The target is the NADH-FMN oxidoreductase RutF, a flavin reductase of the DIM6/NTAB family from Pseudomonadota.

Target sequence: MTETFTPGAGRERALRTAFGSFATGVTVVTCRDEKGPLGFTANSFTSVSLDPPLLLWCPAITSPRHDPYVAAHRFSVHVLEADQSDLSERFAIDARDFQGVEWSEGPEGVPQLSRCLTRFDCRHFAAHGAGDHTIVLGLVEQVTHTPGVPLVFALGAYGRFDTNI

Starting nanobody, numbered sequentially along the chain: QVQLQESGGGLVQAGGSLRLSCAASGNGDDFAAAGWYRQAPGKEREFVAGILRSRTKYADSVKGRFTISRDNAKNTVYLQMNSLKPEDTAVYYCAAAEDPFDFDYWGQGTQVTVSS

Predicted complex (target, then binder):
């Protein structure tokens, strides 16, 4: 049965469910603050522009991670492979849980995770308030890409991409 | 509408124990993750403990002393705090996430004060 509703009080979960029908990849966004490395699991990634090369992602304003990421001069966006849901859940729980994760330092000490489908190494381009989130734009300075199968999230669940339609 | 309400805070002597509770109304059994943060006066809110499914993680400063758990039947998340120190004095906030990305919901906080 088709459902039609107006967003608002009492319908927040219905709106979240509707947003979830749009399948996304899953990313881990890394940066560094004065306390050390940070990771942020996000599925709000979107490519924005080829010239200049821009992407975006959207941290929630209420997140304790928000201010460090908006303030960061540089960050790296890691598009996860299908078998990396454990890495996704690691940073969803604890932004600083780098124990046992393979990574190296990039420019300004930004963590670069050793394995992902694609890594975008970014400089902060701009940030714009958008309701209860901030849109963070990154200028892509370097891309590292390895062929593989992306981790997918849709309908409240992890999945994988299958090319056989 | 999901709302989170903390309880169980209070004044306790160093070496004592407290158990914090966080009750969720609306849809507590749909949370992918839950956690506890704390904020001491003049400091930033810091991670204390988190739980996603059966996976738990603790800040180093509380590891071995604090235990996070959940009771899905009661839509409740707990933080058992043992061997309390004056440095644990803070407002403790419950957090929850419907999807395993970042916490969407926050409680109002409960004060824990540990006297020496």

Every structure and outcome here is computed rather than measured, so whatever is said about binding is a prediction.

## Variant 1: position 105

With phenylalanine in place of Tyr105 in the binder's CDR3, the design scores about level with the starting nanobody, which remains the current lead. Either ring only grazes the target's Arg16, so the tyrosine hydroxyl seems to contribute little in this setting.

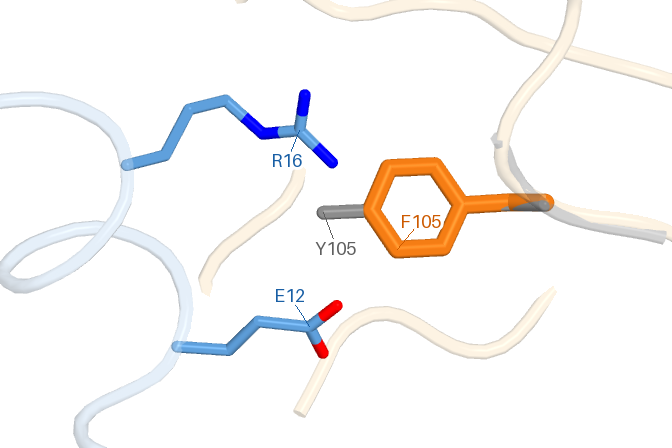
Phenylalanine in place of Tyr105 near target Glu12 and Arg16, with the old side chain gray, the new one orange and target residues blue. Each close-up shows one of several predicted models, with close polar atoms joined by dashes; the text follows the consensus of the predictions, so the two can differ.

## Variant 2: positions 50 and 52

Methionine in place of Gly50 and phenylalanine in place of Leu52, both in CDR2, are strongly disfavored by the calculation. Met50 rests against target Ile93, which the glycine hardly reached, and Phe52 covers target Glu89 and Ile93 as the leucine did.

The surrounding contacts shift, however. Some new ones form, but binder Arg55 leaves Ile93, binder Lys57 loses its salt bridge to target Asp94, and binder Asp102 comes off target Phe40. The added bulk probably changes how the nanobody sits, though neither mutation can be blamed alone.

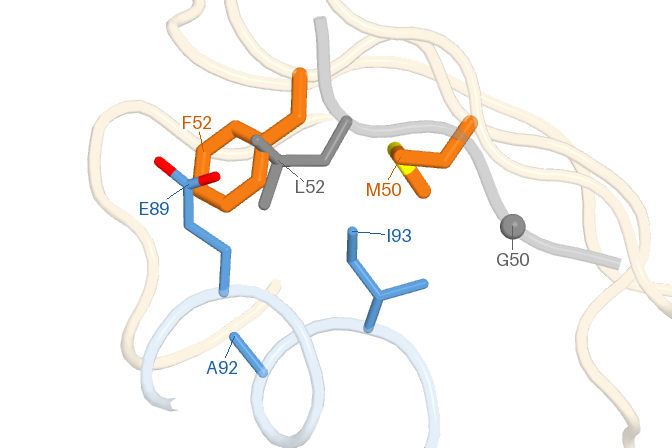
Methionine in place of Gly50 and phenylalanine in place of Leu52, with target Glu89, Ala92 and Ile93.

## Variant 3: positions 57 and 104

Arginine in place of Lys57 in CDR2, together with glutamate in place of Asp104 in CDR3, is superior by the score and becomes the current lead. Arg57 keeps the salt bridges to target Asp94 and Asp97 and also lies against target Ile93. Glu104 pairs with target Arg16, as the aspartate did. Elsewhere, binder Asp30 loses its salt bridge to target Arg13.

Both mutations preserve charge while extending reach, which may let the ion pairs form more comfortably. Since they arrive together, the gain belongs to the pair.

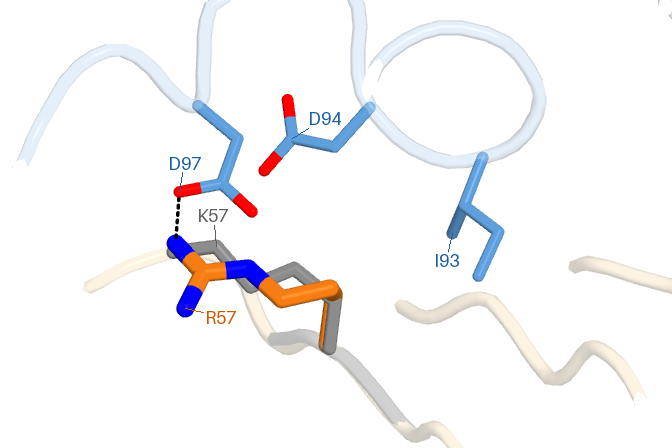
Arginine in place of Lys57, with target Ile93, Asp94 and Asp97.

## Variant 4: position 26

Tryptophan in place of Gly26 in CDR1 makes no clear difference to the score and is not kept. The glycine has no stable contact, and the indole only brushes target Arg13. Binder Val2 and Glu104 gain packing against target Arg13 and Arg16 respectively, but extra contact with these flexible side chains apparently buys little.

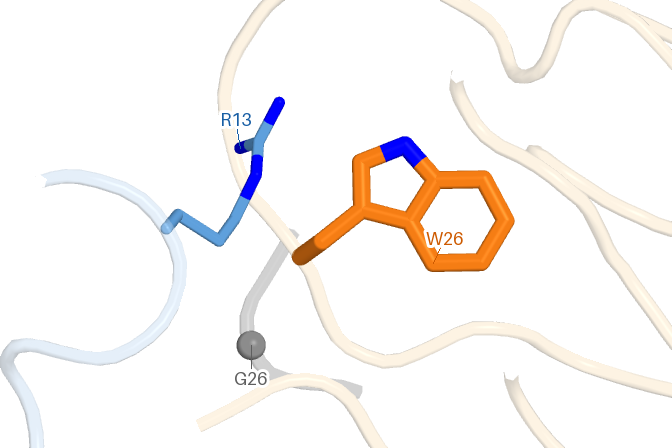
Tryptophan in place of Gly26, with target Arg13.

## Variant 5: position 29

Glutamate in place of Asp29 in CDR1 is neither favored nor disfavored, so the current lead stands. The aspartate's salt bridge to target Arg13 fades to a glancing contact, while binder Asp99 picks up a bridge to target Arg16. The changes may offset each other, or neither may matter much.

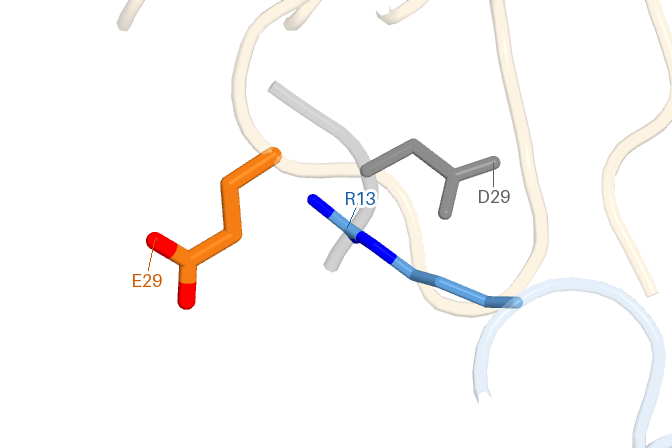
Glutamate in place of Asp29, with target Arg13.

## Variant 6: position 33

Leucine in place of Ala33 in CDR1 is favored by the calculation and is carried forward. Alanine makes no lasting contact, whereas leucine reaches Ala92 and Ile93 on a target helix. The salt bridge from binder Asp99 to target Arg16 also appears.

As this is a single mutation, the credit is clear. The likely reason is that a medium-sized aliphatic side chain fills unused space beside a nonpolar patch and shields it from water.

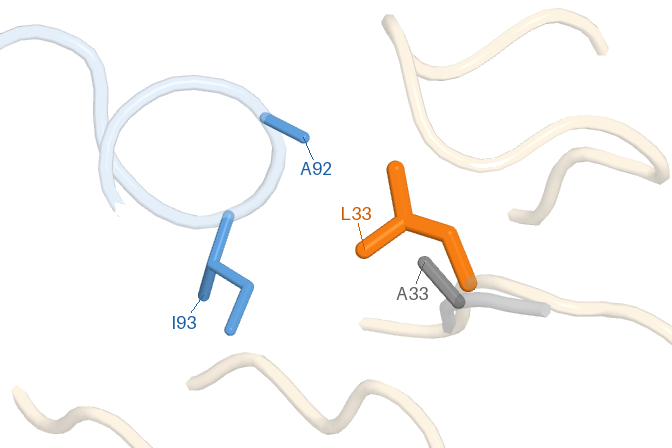
Leucine in place of Ala33, with target Ala92 and Ile93.

## Variant 7: position 103

Putting tryptophan in place of Phe103 in CDR3 leaves the score essentially unchanged, and the current lead keeps phenylalanine. The smaller ring skims target Ala92 and Ile93, while the indole packs more fully against Ile93. More aromatic surface alone does not seem to help here.

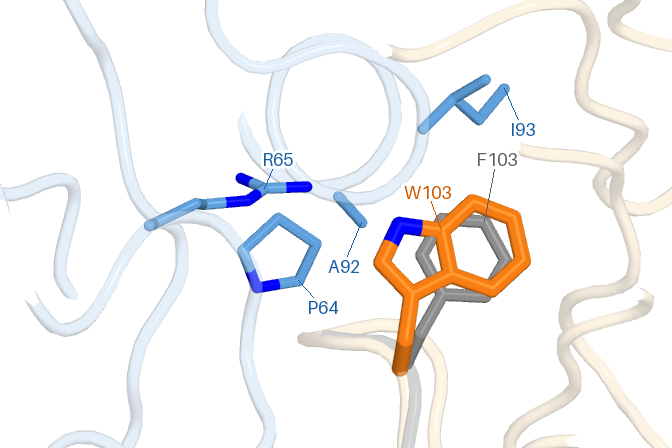
Tryptophan in place of Phe103, with target Pro64, Arg65, Ala92 and Ile93.

## Variant 8: position 101

Aspartate in place of Phe101 in CDR3 is inferior to the current lead by the score. The phenyl ring nestles among target Val26, Thr41, Asn43 and Phe153, and aspartate retains only the contact with Thr41. A short carboxylate probably leaves this partly hydrophobic pocket underfilled, and it is costly to strip of water without a positive partner.

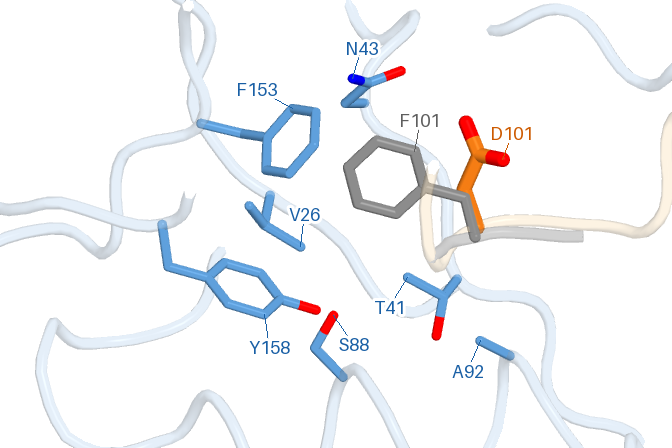
Aspartate in place of Phe101, with target residues including Val26, Thr41, Asn43 and Phe153.

## Variant 9: positions 57 and 103

This variant has threonine in place of Arg57 and serine in place of Phe103, and the calculation disfavors it. Thr57 still touches target Asp94, but the salt bridges to Asp94 and Asp97 and the packing against Ile93 are gone. Ser103 leaves target Ala92 and Ile93 for faint contact with Ala60 and His133.

Other CDR3 contacts rearrange too, with binder Pro100 coming away from target Phe153 and Tyr158. The lost charge, the lost ring or both could be responsible.

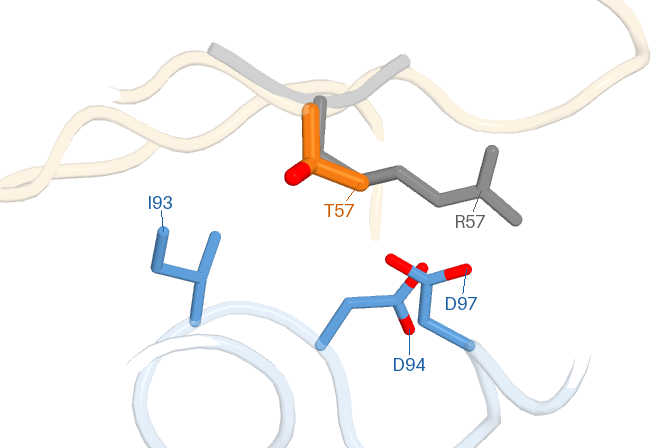
Threonine in place of Arg57, with target Ile93, Asp94 and Asp97.

## Variant 10: positions 57 and 103

Here the mutations are lysine in place of Arg57 and tyrosine in place of Phe103, and the result is superior by the score, making it the current lead. Tyr103 packs against target Ile93 and hydrogen-bonds to its backbone. Lys57, the starting residue restored, touches target Ile93, Asp94 and Asp97 but forms a salt bridge only with Asp94. Binder Arg55 also gains packing against target Glu89.

The tyrosine is an appealing explanation, since its hydroxyl could fix the ring against the target's main chain, a bond that phenylalanine and tryptophan did not make. It is never tested alone, so this remains an inference.

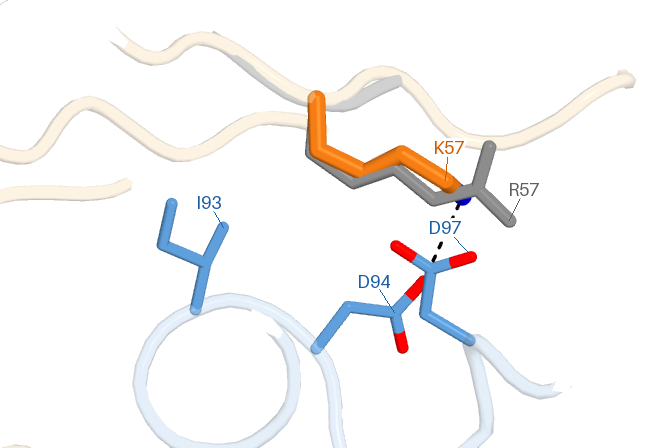
Lysine in place of Arg57, with target Ile93, Asp94 and Asp97.

## Variant 11: position 50

Lysine in place of Gly50 is far inferior by the score. The glycine sits just within reach of target Ile93, but with lysine the prediction finds no reliable binding arrangement, so there are no new contacts to interpret. Taken with the methionine in variant 2, this suggests that position 50 has little room for a long side chain.

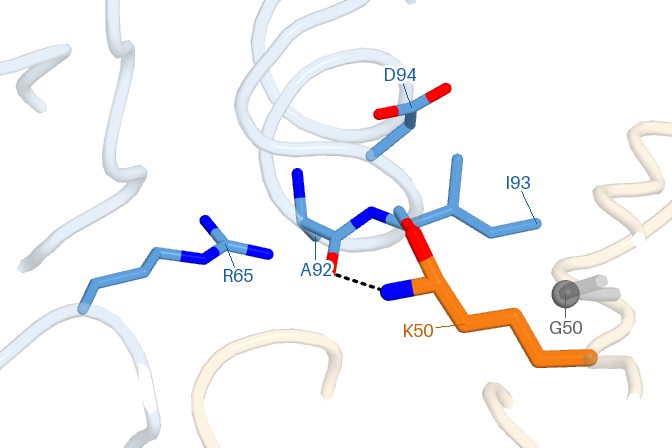
Lysine in place of Gly50, with target Arg65, Ala92, Ile93 and Asp94.

## Variant 12: positions 99 and 105

Leucine in place of Asp99 and histidine in place of Tyr105 come out about even with the current lead and are not adopted. Leu99 trades the salt bridge to target Arg16 for packing against it and stays on target Phe153. His105 loses the hydrogen bond that Tyr105 makes to Arg16 in the current lead.

These polar contacts may be dispensable because binder Glu98 and Glu104 also pair with that arginine.

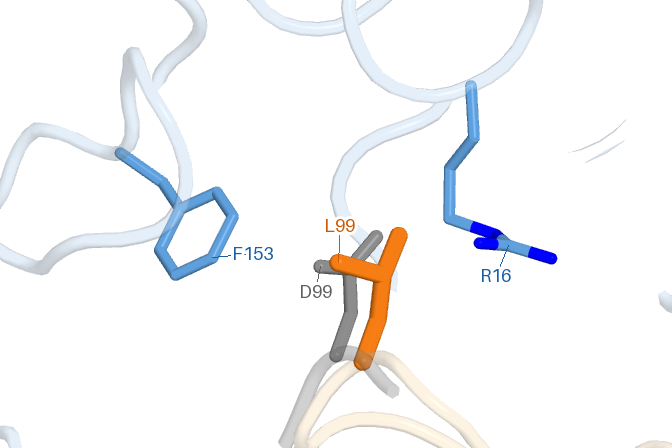
Leucine in place of Asp99, with target Arg16 and Phe153.

## Variant 13: positions 53 and 57

With glycine in place of Arg53 and histidine in place of Lys57, the calculation shows no real preference, and the current lead is retained. Gly53 gives up the salt bridge to target Glu89. His57 leaves target Ile93 but stays against Asp94 and Asp97, with a hydrogen bond to Asp94 replacing the salt bridge. Binder Asn27 also loses a backbone hydrogen bond to target Arg13.

Position 57 may therefore manage without a full positive charge, provided it still makes a polar bond to the acidic loop.

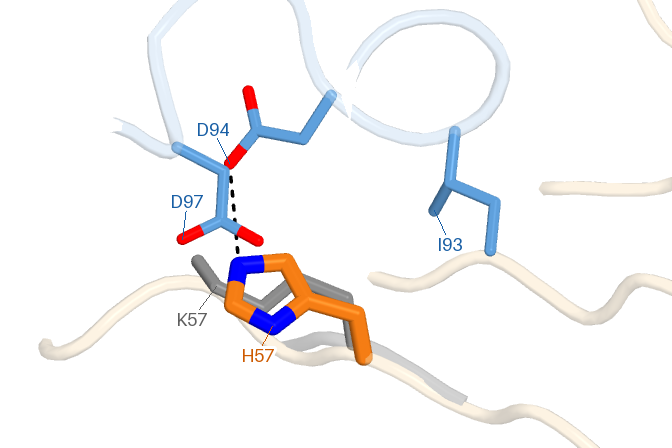
Histidine in place of Lys57, with target Ile93, Asp94 and Asp97.

## Variant 14: positions 28 and 33

Lysine in place of Gly28 plus phenylalanine in place of Leu33, both in CDR1, is disfavored by the calculation. Position 28 hardly meets target Arg13 before or after. Phe33 keeps contact with target Ala92 but loses Ile93, and several contacts elsewhere in CDR1 and CDR2 are exchanged.

A flat, rigid ring may fit this patch less well than leucine. Replacing a flexible glycine with a positive residue near an arginine could also contribute.

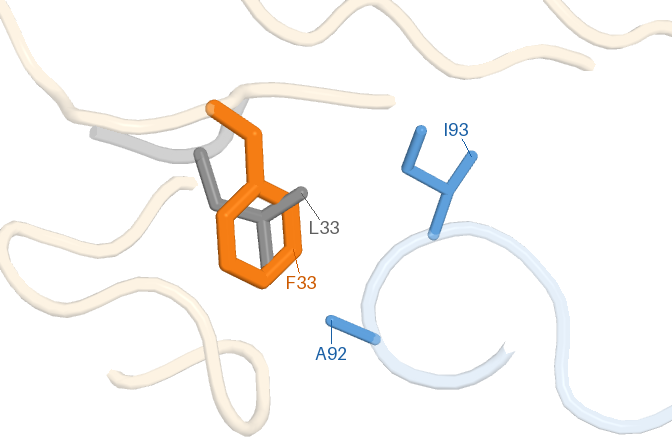
Phenylalanine in place of Leu33, with target Ala92 and Ile93.

## Variant 15: positions 100 and 103

Tryptophan in place of Pro100 and isoleucine in place of Tyr103 give a design that is inferior by the score. Where proline lay against target Phe153 and Tyr158, tryptophan meets His133 instead. Ile103 abandons target Ile93, touching Pro64 and making a backbone hydrogen bond to Thr62.

Binder Asp99 also loses target Arg16 and Phe153, and binder Phe101 loses target Val26. CDR3 appears to settle differently, with new contacts that do not make up for the old ones.

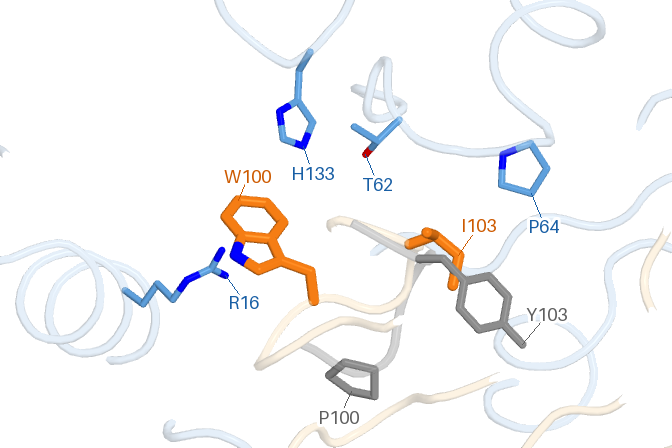
Tryptophan in place of Pro100 and isoleucine in place of Tyr103, with the old binder overlaid on the new pose beside target Arg16, Thr62, Pro64 and His133.

## Variant 16: positions 55 and 101

Isoleucine in place of Arg55, combined with leucine in place of Phe101, is disfavored relative to the current lead. Ile55 holds on to target Ile93 but not Glu89, and Leu101 stays in its pocket without reaching target Val26. Binder Lys57 shifts from target Asp94 to a salt bridge with Asp97, close to the like-charged target Arg90.

The effects cannot be separated, but both replacements tried at position 101 lose Val26, which suggests that the pocket prefers the full aromatic ring.

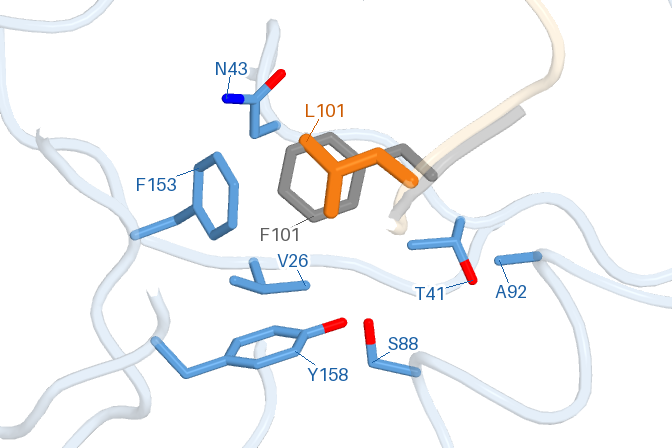
Leucine in place of Phe101, with target residues including Val26, Thr41, Asn43 and Phe153.

## Variant 17: positions 29 and 98

Phenylalanine in place of Asp29 and aspartate in place of Glu98 roughly tie with the current lead, so neither is kept. Position 29 has no stable contact with either side chain. The shorter Asp98 still bridges to target Arg13 and touches target Arg16, but no longer forms an ion pair with it.

Binder Asp99 and Tyr105 also lose their polar bonds to Arg16, while binder Glu104 gains packing against it. Once more, the network around these arginines looks forgiving.

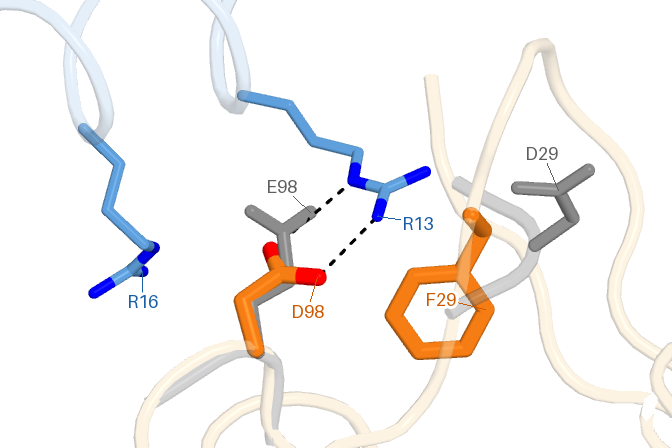
Aspartate in place of Glu98 and phenylalanine in place of Asp29, with target Arg13 and Arg16.

## Variant 18: position 53

Glycine in place of Arg53, now on its own, is neither superior nor inferior by the score, and the current lead is unchanged. The salt bridge to target Glu89 disappears with nothing replacing it. Ion pairs often repay little more than the cost of removing their water, which may be the case here. The result also supports reading His57 in variant 13 as tolerated in its own right.

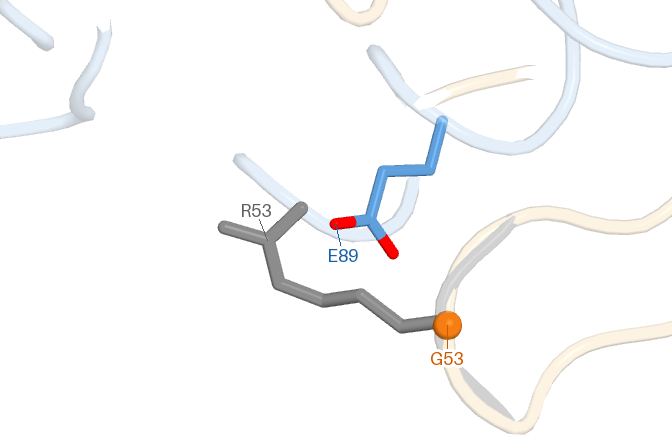
Glycine in place of Arg53, with target Glu89.

## The final design and what the predictions favor

The best design overall is variant 10, which is far superior to the starting nanobody by the score and has a confidently predicted interface. It carries leucine in place of Ala33, tyrosine in place of Phe103 and glutamate in place of Asp104, with position 57 back at lysine.

Final sequence: QVQLQESGGGLVQAGGSLRLSCAASGNGDDFALAGWYRQAPGKEREFVAGILRSRTKYADSVKGRFTISRDNAKNTVYLQMNSLKPEDTAVYYCAAAEDPFDYEYWGQGTQVTVSS

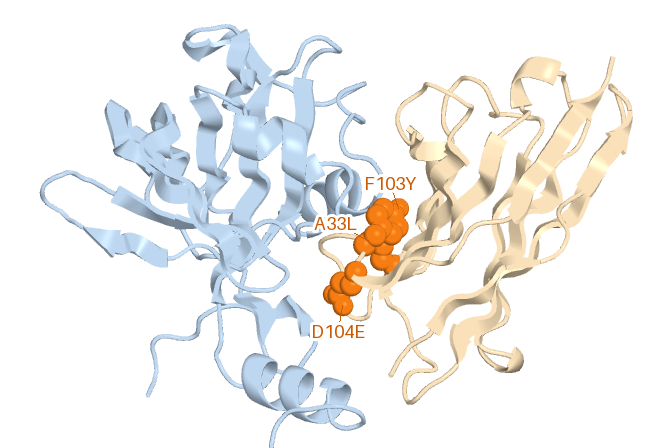
The whole final complex, with the target pale blue, the binder pale orange and the side chains that differ from the start as orange spheres.

The predictions favor a binder that fits closely around target Ala92 and Ile93. Leucine at binder position 33 has the cleanest support, and tyrosine at 103 probably helps by combining packing with a hydrogen bond to the target's backbone. The other apparent anchor is in CDR3, where Phe101 fills the pocket lined by target Val26, Thr41, Asn43 and Phe153, and Pro100 lies against target Phe153 and Tyr158.

Around these anchors, the calculation accepts lysine, arginine or histidine at binder position 57, facing target Asp94 and Asp97. The favored designs also present acidic CDR3 residues, including Glu104, to the target's Arg13 and Arg16 region, although individual salt bridges there appear expendable, as does the one from binder Arg53.

The main thing to avoid is a long side chain at binder position 50, where the predictions favor glycine. They also argue against shrinking or charging Phe101 and, on evidence from paired mutations only, against an aromatic ring at 33, a bulky replacement for Pro100 or the loss of the ring at 103.